# Shaping a minibinder against a Collinsella terminase

The binder covers a mostly helical surface of a terminase from Collinsella. Acidic side chains line one helix of this patch, a neighbouring helix offers methionine and a run of small residues, and lysines stand at either end of that stretch.

Target sequence: MVPKSRQTESVSTEYLRQARIVWRELISIAKKLPKSRAFTETQYICRAGYDLMQAAAEADGIYVMTVEESAQRLALLNDAYGRLCLIGMFIDAWLDDMPQVIYTEQDAGGAEVGVSKPFVKMSRLESLAGTVSTAMKVTKGAIKAERMRLKSFDSKSDASLVSPE

Starting binder sequence: SAQEEADDFIDALIPEFRQRFKALLAAGEITEEVVSASKAEFRSRLEDAGLSDENIEKGEEVHGELIEVHVNFSEDQQARR

Structure prediction before any mutation:
Amino acid sequence: MVPKSRQTESVSTEYLRQARIVWRELISIAKKLPKSRAFTETQYICRAGYDLMQAAAEADGIYVMTVEESAQRLALLNDAYGRLCLIGMFIDAWLDDMPQVIYTEQDAGGAEVGVSKPFVKMSRLESLAGTVSTAMKVTKGAIKAERMRLKSFDSKSDASLVSPE
Amino acid sequence: SAQEEADDFIDALIPEFRQRFKALLAAGEITEEVVSASKAEFRSRLEDAGLSDENIEKGEEVHGELIEVHVNFSEDQQARR
Repeated sequence: MVPKSRQTESVSTEYLRQARIVWRELISIAKKLPKSRAFTETQYICRAGYDLMQAAAEADGIYVMTVEESAQRLALLNDAYGRLCLIGMFIDAWLDDMPQVIYTEQDAGGAEVGVSKPFVKMSRLESLAGTVSTAMKVTKGAIKAERMRLKSFDSKSDASLVSPE
Repeated sequence: SAQEEADDFIDALIPEFRQRFKALLAAGEITEEVVSASKAEFRSRLEDAGLSDENIEKGEEVHGELIEVHVNFSEDQQARR
């Protein structure tokens, strides 16, 4: 039996690290959107990325000692997961209907022509979709772990240790 | 350039496979056999187009990301049942 590899120092941070990767790539891609989409899609997408980072960072910042802290962390992790789902839907929409950018080129005779090209390579969008999928799996693992911890507090309540402290 | 043409070929091929996996996901029909067949077909399409080994590998990486996304969604759907 092969020993499992261990993730040191990342007991609480892998979902945050993945969220940061998603956010960085999302922002980089979003700023390449054509002008016709910049005032609606770019703002909304940047907000989704910011909300993801905020939820993940706040969840990571909770040192769980009580059932209330566990429930709060779980809610934040679920919020981060929801933002990842939303971001995935944006990427899916772009893959289904790739935004185009028109730029000027010169032909062999030196005349200017307009050329329509995708705002980014489709392969780059597929790579981001894969990163989002990985982030979703990692976040779901953290949610599962926190849900189990939350249940452990419920089991302790049988011990009649319900003092308001 | 030849590299740009290879990249464009890979990008042009992706929508077909993407639509296929979306349909399979909706039907609950993503299996190991389907995944293996798709990988073989995708590779064959790149080989038939004359892409270099390096570009075939690049295309397989992109196709693999596409598959992983849909496999993960399939697993989530089954878990909710």

The binder has 81 residues and meets the target with its first and third helices. Helix 1 lies against the target's loop residue Lys121 and the adjoining Met122 and Ser123, and reaches across to Asp92 and Asp96. Helix 3 follows the target helix from Ser123 to Lys140.

Every structure and binding outcome here is a computer prediction, based on a model's rating of the interface rather than on measurement. Each round makes one change to the current lead, the best design up to that point, beginning with the starting binder.

## Round 1: p.Asn72Phe

What happens when p.Asn72Phe puts an aromatic ring on helix 3? The modelled interaction gets weaker, and the starting binder remains the current lead. Binder Asn72 hydrogen-bonds to target Ser133 and rests against Lys137. Phenylalanine cannot make that hydrogen bond, which may explain the loss, though the variant's position on the target is uncertain.

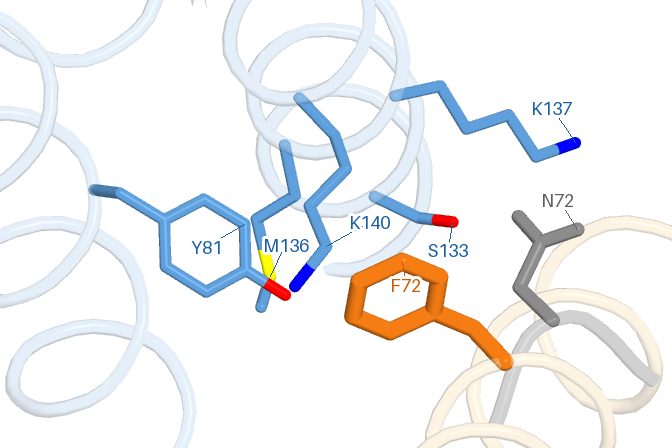
The p.Asn72Phe change, with the old side chain in gray, the new one in orange, and target Tyr81, Ser133, Met136, Lys137 and Lys140 in blue. In every panel, a dashed line is a polar contact in that particular model; only those that persist from model to model count as bonds in the text.

## Round 2: p.Asn72Asp

How does p.Asn72Asp fare, keeping the shape but adding a negative charge? It comes out far behind in the prediction, so the binder keeps Asn72. Aspartate might seem a natural partner for target Ser133 and Lys137, but no reliable bound arrangement emerges. Together with the phenylalanine result, this suggests that the site prefers a neutral amide, which can donate a hydrogen bond as well as accept one.

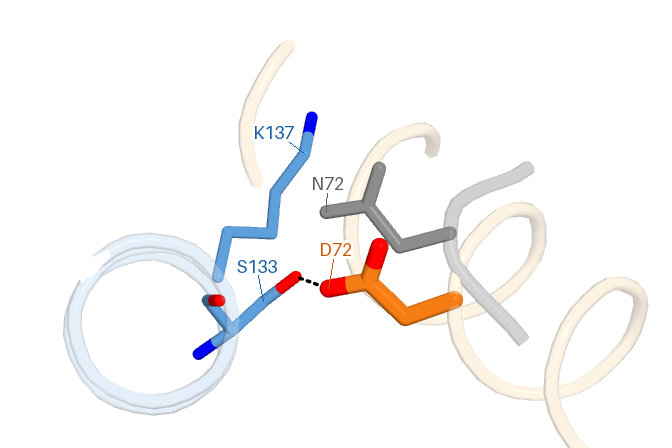
The p.Asn72Asp change beside target Ser133 and Lys137.

## Round 3: p.Asp8Ser

What does p.Asp8Ser do near the start of helix 1? It is predicted to be very harmful and is dropped. Binder Asp8 forms a salt bridge with Lys121 in the target's loop. Serine is shorter and uncharged, so it probably gives up an electrostatic anchor, and the model cannot place the variant with confidence.

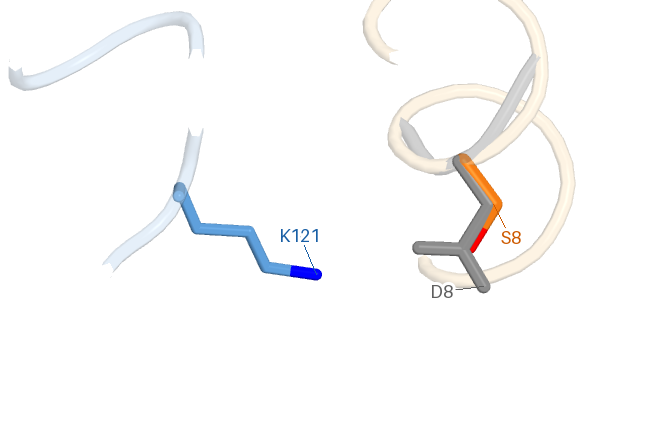
The p.Asp8Ser variant laid onto the earlier design's pose, near target Lys121.

## Round 4: p.Lys22Asn

Farther along helix 1, what is the effect of p.Lys22Asn? The modelled interaction gets much weaker, and the lysine stays. Binder Lys22 pairs its positive charge with target Asp96. Asparagine's contacts cannot be read reliably, but it lacks both the charge and the reach that this salt bridge appears to need.

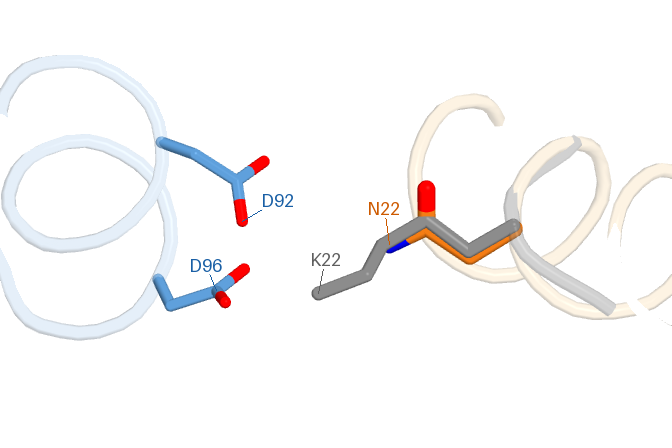
The p.Lys22Asn variant overlaid on the earlier pose, with target Asp92 and Asp96.

## Round 5: p.Phe73Arg

Where does p.Phe73Arg, a swap of ring for charge on helix 3, leave the design? It comes out far ahead in the prediction and becomes the current lead. Binder Phe73 has no lasting contact with the target, whereas Arg73 forms a salt bridge with target Asp92. The long, positive side chain seems to put an idle position to work, linking helix 3 to the acidic patch that helix 1 already engages.

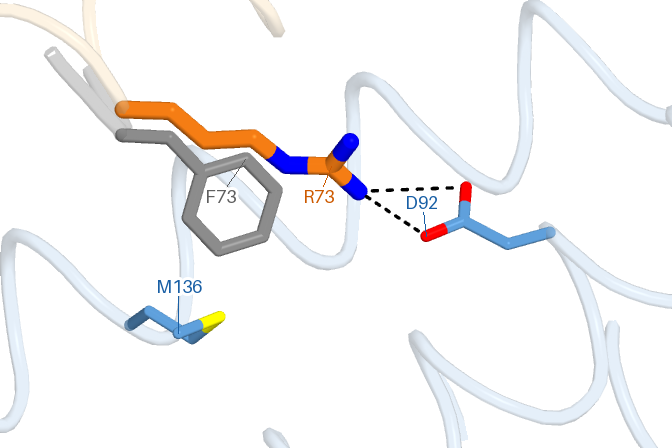
The p.Phe73Arg change with target Asp92 and Met136.

## Round 6: p.Asp11Trp

With Arg73 now in the binder, how does helix 1 take p.Asp11Trp? The change is predicted to be strongly harmful and is not kept. Binder Asp11 hydrogen-bonds to the backbone of target Met122 and Ser123 while nestling against Met122. A small carboxylate suits the exposed backbone amides at the start of a helix. Tryptophan probably cannot fill that role, and its variant has no dependable placement.

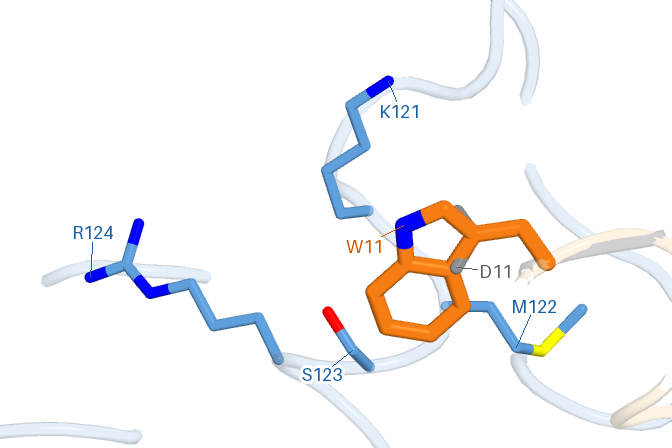
The p.Asp11Trp variant set onto the earlier pose, beside target Lys121, Met122, Ser123 and Arg124.

## Round 7: p.Arg18Gln

What follows from p.Arg18Gln in helix 1? The variant falls far behind in the prediction, leaving the current lead unchanged. Binder Arg18 makes salt bridges to target Asp92 and Asp96 and lies against Leu95. Glutamine is polar but neutral, so the missing charge is a likely cause, although the modelled complex is too uncertain to show its contacts.

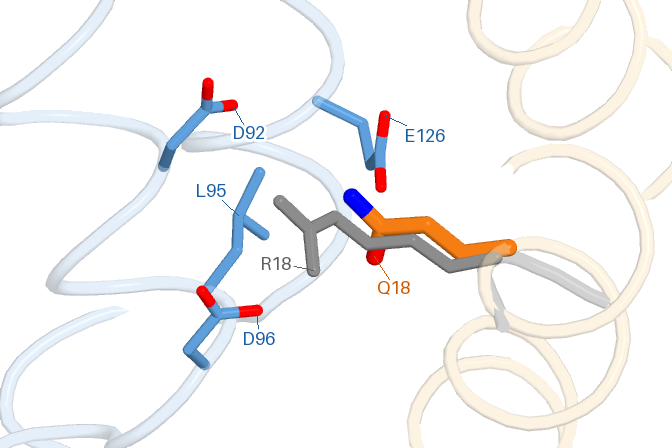
The p.Arg18Gln variant superposed on the earlier pose, with target Asp92, Leu95, Asp96 and Glu126.

## Round 8: p.Ile14Leu

How does p.Ile14Leu, an exchange of isomers on helix 1, compare? The modelled interaction gets stronger, and Leu14 joins Arg73 in the current lead. Isoleucine touches target Met122 and Glu126, while leucine touches Met122 and Ser123. Moving the branch point one carbon outward may let the same hydrophobic bulk settle more comfortably beside the methionine.

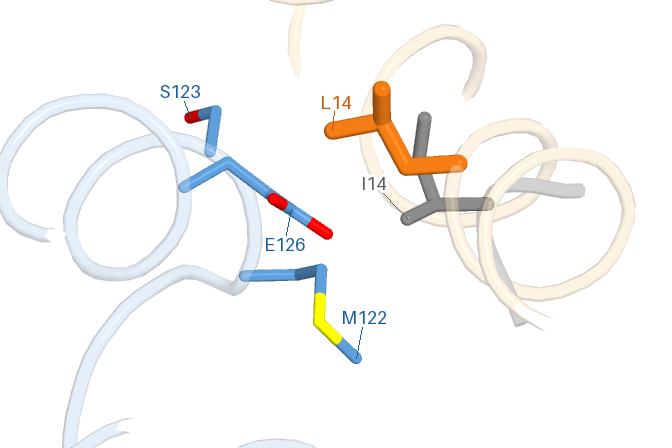
The p.Ile14Leu change among target Met122, Ser123 and Glu126.

## Round 9: p.Arg73Gly

What if p.Arg73Gly removes this helix 3 side chain altogether? The modelled interaction becomes far weaker, so arginine is retained. The salt bridge to target Asp92 disappears, and glycine makes no consistent contact in its place. Glycine may also loosen the helix, but since phenylalanine trails arginine too, the charge pair is the simpler explanation.

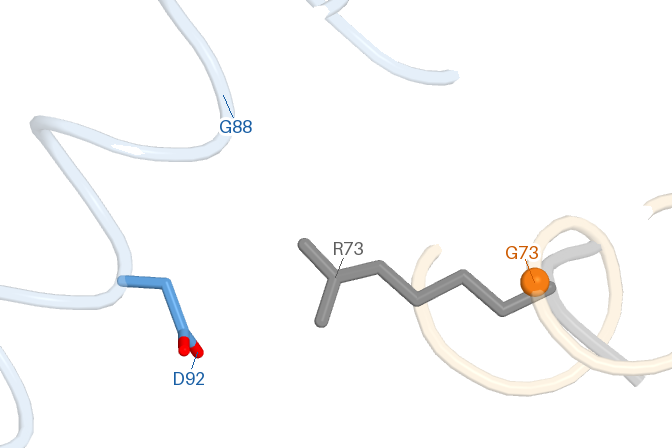
The p.Arg73Gly change near target Gly88 and Asp92.

## Round 10: p.Asp76Met

Toward the end of helix 3, what does p.Asp76Met bring? It is predicted to be very harmful and is set aside. Binder Asp76 forms a salt bridge with target Lys140, whereas methionine leans on target Met136. The new hydrophobic contact apparently does not repay the lost charge pair.

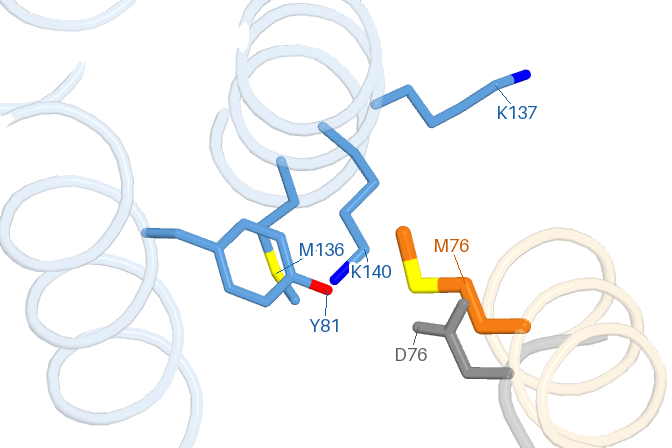
The p.Asp76Met change with target Tyr81, Met136, Lys137 and Lys140.

## Round 11: p.Arg18Asn

Back on helix 1, how does p.Arg18Asn turn out? The prediction puts it far behind the current lead, and the binder keeps Arg18. No trustworthy complex is found for the variant. Asparagine is neutral like glutamine and shorter still, so it probably cannot replace arginine's links to target Asp92, Asp96 and Leu95.

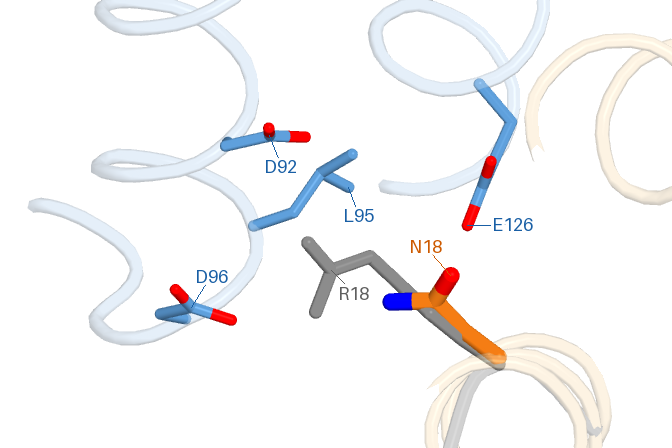
The p.Arg18Asn variant laid onto the earlier pose, near target Asp92, Leu95, Asp96 and Glu126.

## Round 12: p.Glu68Leu

What comes of p.Glu68Leu, which makes an acidic helix 3 position hydrophobic? It is predicted to be helpful, and the current lead now carries Leu14, Leu68 and Arg73. Binder Glu68 only grazes target Ser133, and leucine lightly brushes Gly130, Ser133 and Thr134. Elsewhere, binder Glu75 gains a salt bridge with target Lys137. The benefit may come from that pairing, from removing a charge beside a neutral surface, or from both.

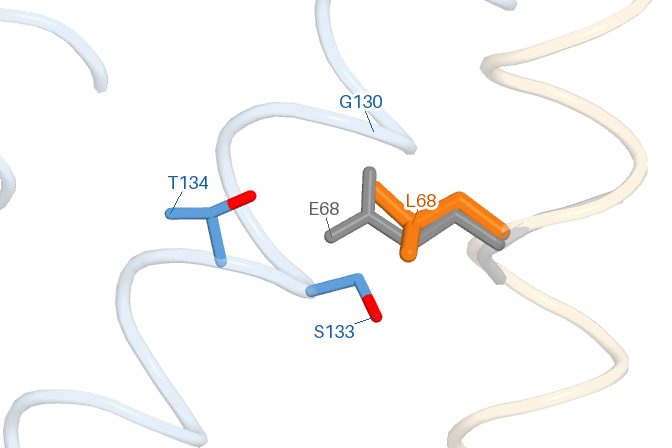
The p.Glu68Leu change beside target Gly130, Ser133 and Thr134.

## Round 13: p.Arg18Met

How does a long, nonpolar side chain do on helix 1 in p.Arg18Met? The modelled interaction gets much weaker, and the change is discarded. Methionine could in principle mimic arginine's contact with target Leu95, but it cannot form salt bridges to Asp92 and Asp96, and its placement is unresolved. With glutamine and asparagine also far behind, positive charge looks like the shared missing feature.

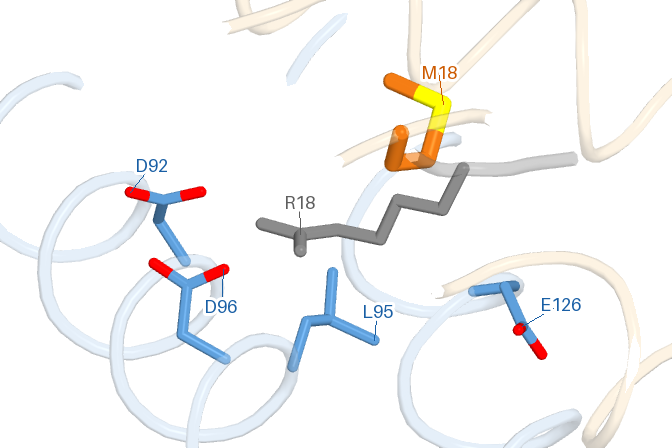
The p.Arg18Met change with target Asp92, Leu95, Asp96 and Glu126.

## Round 14: p.Asp11Leu

What does the model make of p.Asp11Leu on helix 1? This variant lands far behind in the prediction, so aspartate stays. In the current lead, Asp11 touches target Lys121 and Met122 and hydrogen-bonds to the backbone of Met122 and Ser123 and to the Ser123 side chain. The variant cannot be positioned reliably. Leucine is much smaller than tryptophan, which suggests that lost hydrogen bonding, more than bulk alone, lies behind both results.

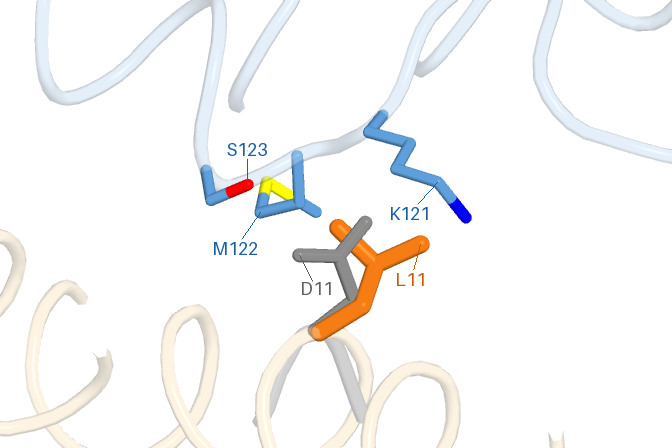
The p.Asp11Leu variant overlaid on the earlier pose, with target Lys121, Met122 and Ser123.

## Round 15: p.Val69Ile

What happens when p.Val69Ile adds one carbon to helix 3? The change is predicted to be strongly harmful, and valine remains. Binder Val69 sits against target Ala129. Isoleucine keeps that contact and also meets target Gly130, while binder Arg18 gains a salt bridge to target Glu126. These added contacts do not explain the loss, though crowding between closely apposed helices is one possibility.

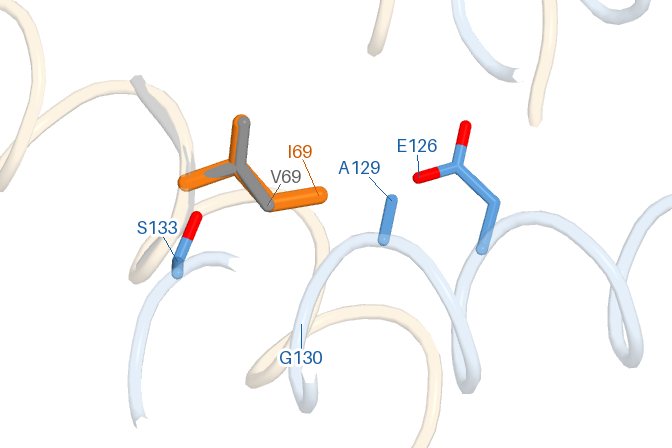
The p.Val69Ile change near target Glu126, Ala129, Gly130 and Ser133.

## Round 16: p.Leu66Phe

One turn earlier on helix 3, how does p.Leu66Phe perform? A much weaker modelled interaction results, and the current lead stands. Binder Leu66 lies against target Glu126. A larger, rigid ring may not fit in that space, but the prediction gives no firm arrangement in which to check this.

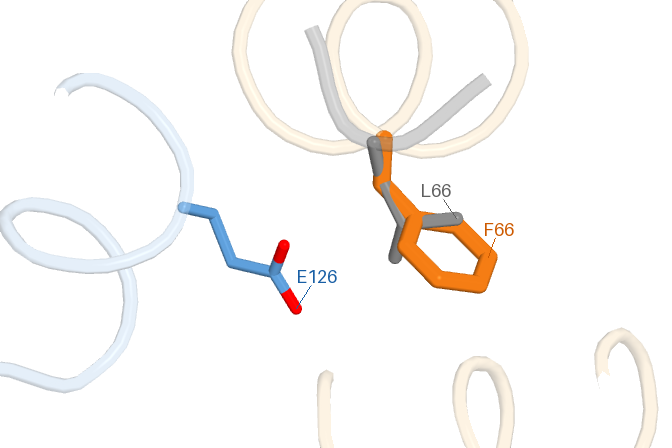
The p.Leu66Phe change beside target Glu126.

## Round 17: p.Leu68Tyr

Where does p.Leu68Tyr on helix 3 leave things? It comes out about level in the prediction, so the current lead keeps leucine. Tyrosine sits more firmly against target Gly130, Ser133 and Thr134 and hydrogen-bonds to Thr134. However, binder Glu65 loses its contact with target Gly130, and binder Glu75 loses its salt bridge to target Lys137. The gains and losses plausibly cancel.

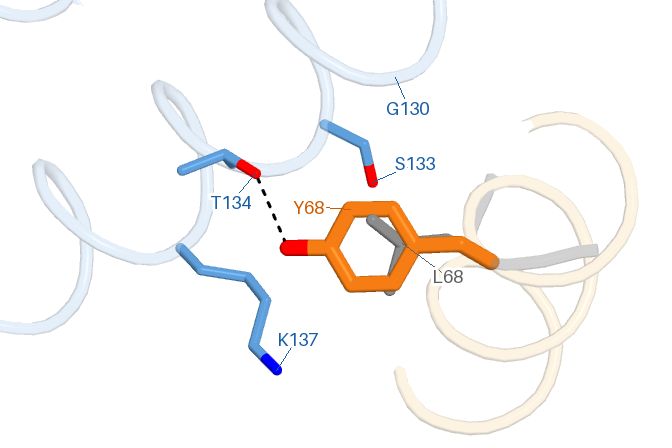
The p.Leu68Tyr change with target Gly130, Ser133, Thr134 and Lys137.

## Round 18: p.Leu14Gln

What is the effect of p.Leu14Gln, which makes this helix 1 position polar? It is predicted to be very harmful and is not adopted. Binder Leu14 touches target Met122 and Ser123, whereas glutamine keeps only the Met122 contact. An amide is probably a poor substitute for the hydrocarbon surface that leucine or isoleucine presents to the methionine.

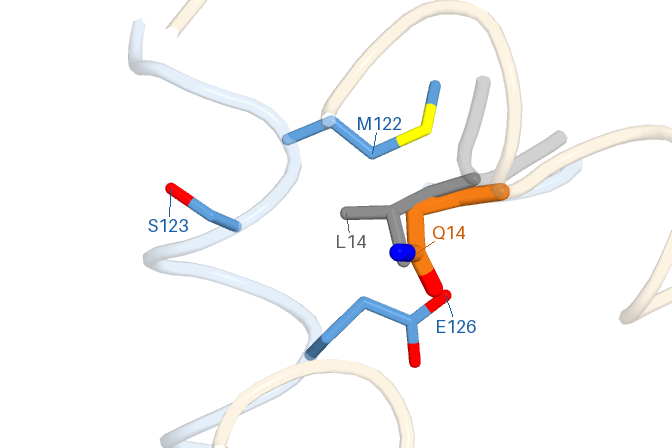
The p.Leu14Gln change among target Met122, Ser123 and Glu126.

## What this target wants from a binder

The best design overall is p.Ile14Leu + p.Glu68Leu + p.Phe73Arg. It comes out far ahead of the starting binder in the prediction, and its interface is modelled with confidence.

Final binder sequence: SAQEEADDFIDALLPEFRQRFKALLAAGEITEEVVSASKAEFRSRLEDAGLSDENIEKGEEVHGELILVHVNRSEDQQARR

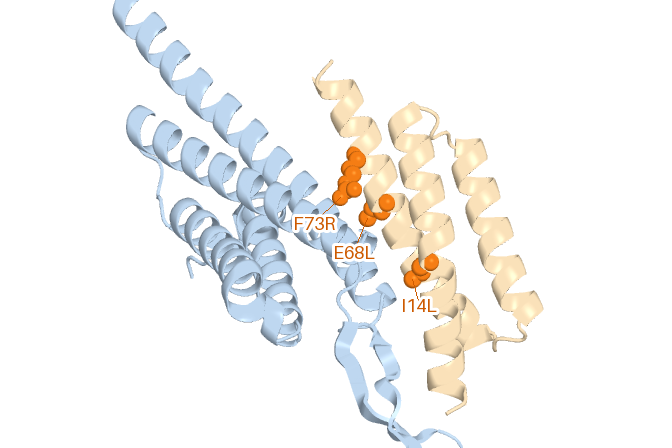
The whole final complex, with the target in pale blue, the binder in pale orange and the side chains that differ from the start as orange spheres.

The predictions favor matching the target's charges. Its acidic patch calls for long, positive side chains: binder Arg18 pairs with target Asp92 and Asp96, binder Lys22 with Asp96, and binder Arg73 with Asp92. The target's lysines call for acids, with binder Asp8 facing Lys121 and binder Asp76 facing Lys140. Binder Glu75 also pairs with target Lys137, although no round tests it directly.

They also favor small hydrogen-bonding residues where the binder meets particular polar groups, namely Asp11 at the backbone of target Met122 and Ser123, and Asn72 at target Ser133. The hydrophobic positions appear sensitive to shape, with binder Leu14 preferred against target Met122, Leu66 against target Glu126 and Val69 against target Ala129. Binder position 68 is more forgiving, as leucine is predicted to improve on glutamate and tyrosine does about as well as leucine.

The predictions argue against neutralizing the tested salt bridges, replacing binder Asp11 with a hydrophobic residue, putting a ring or an acid at position 72, placing glutamine at 14, or enlarging 66 or 69. Extra contacts alone do not promise a stronger modelled interaction, so each change is best judged across the whole interface.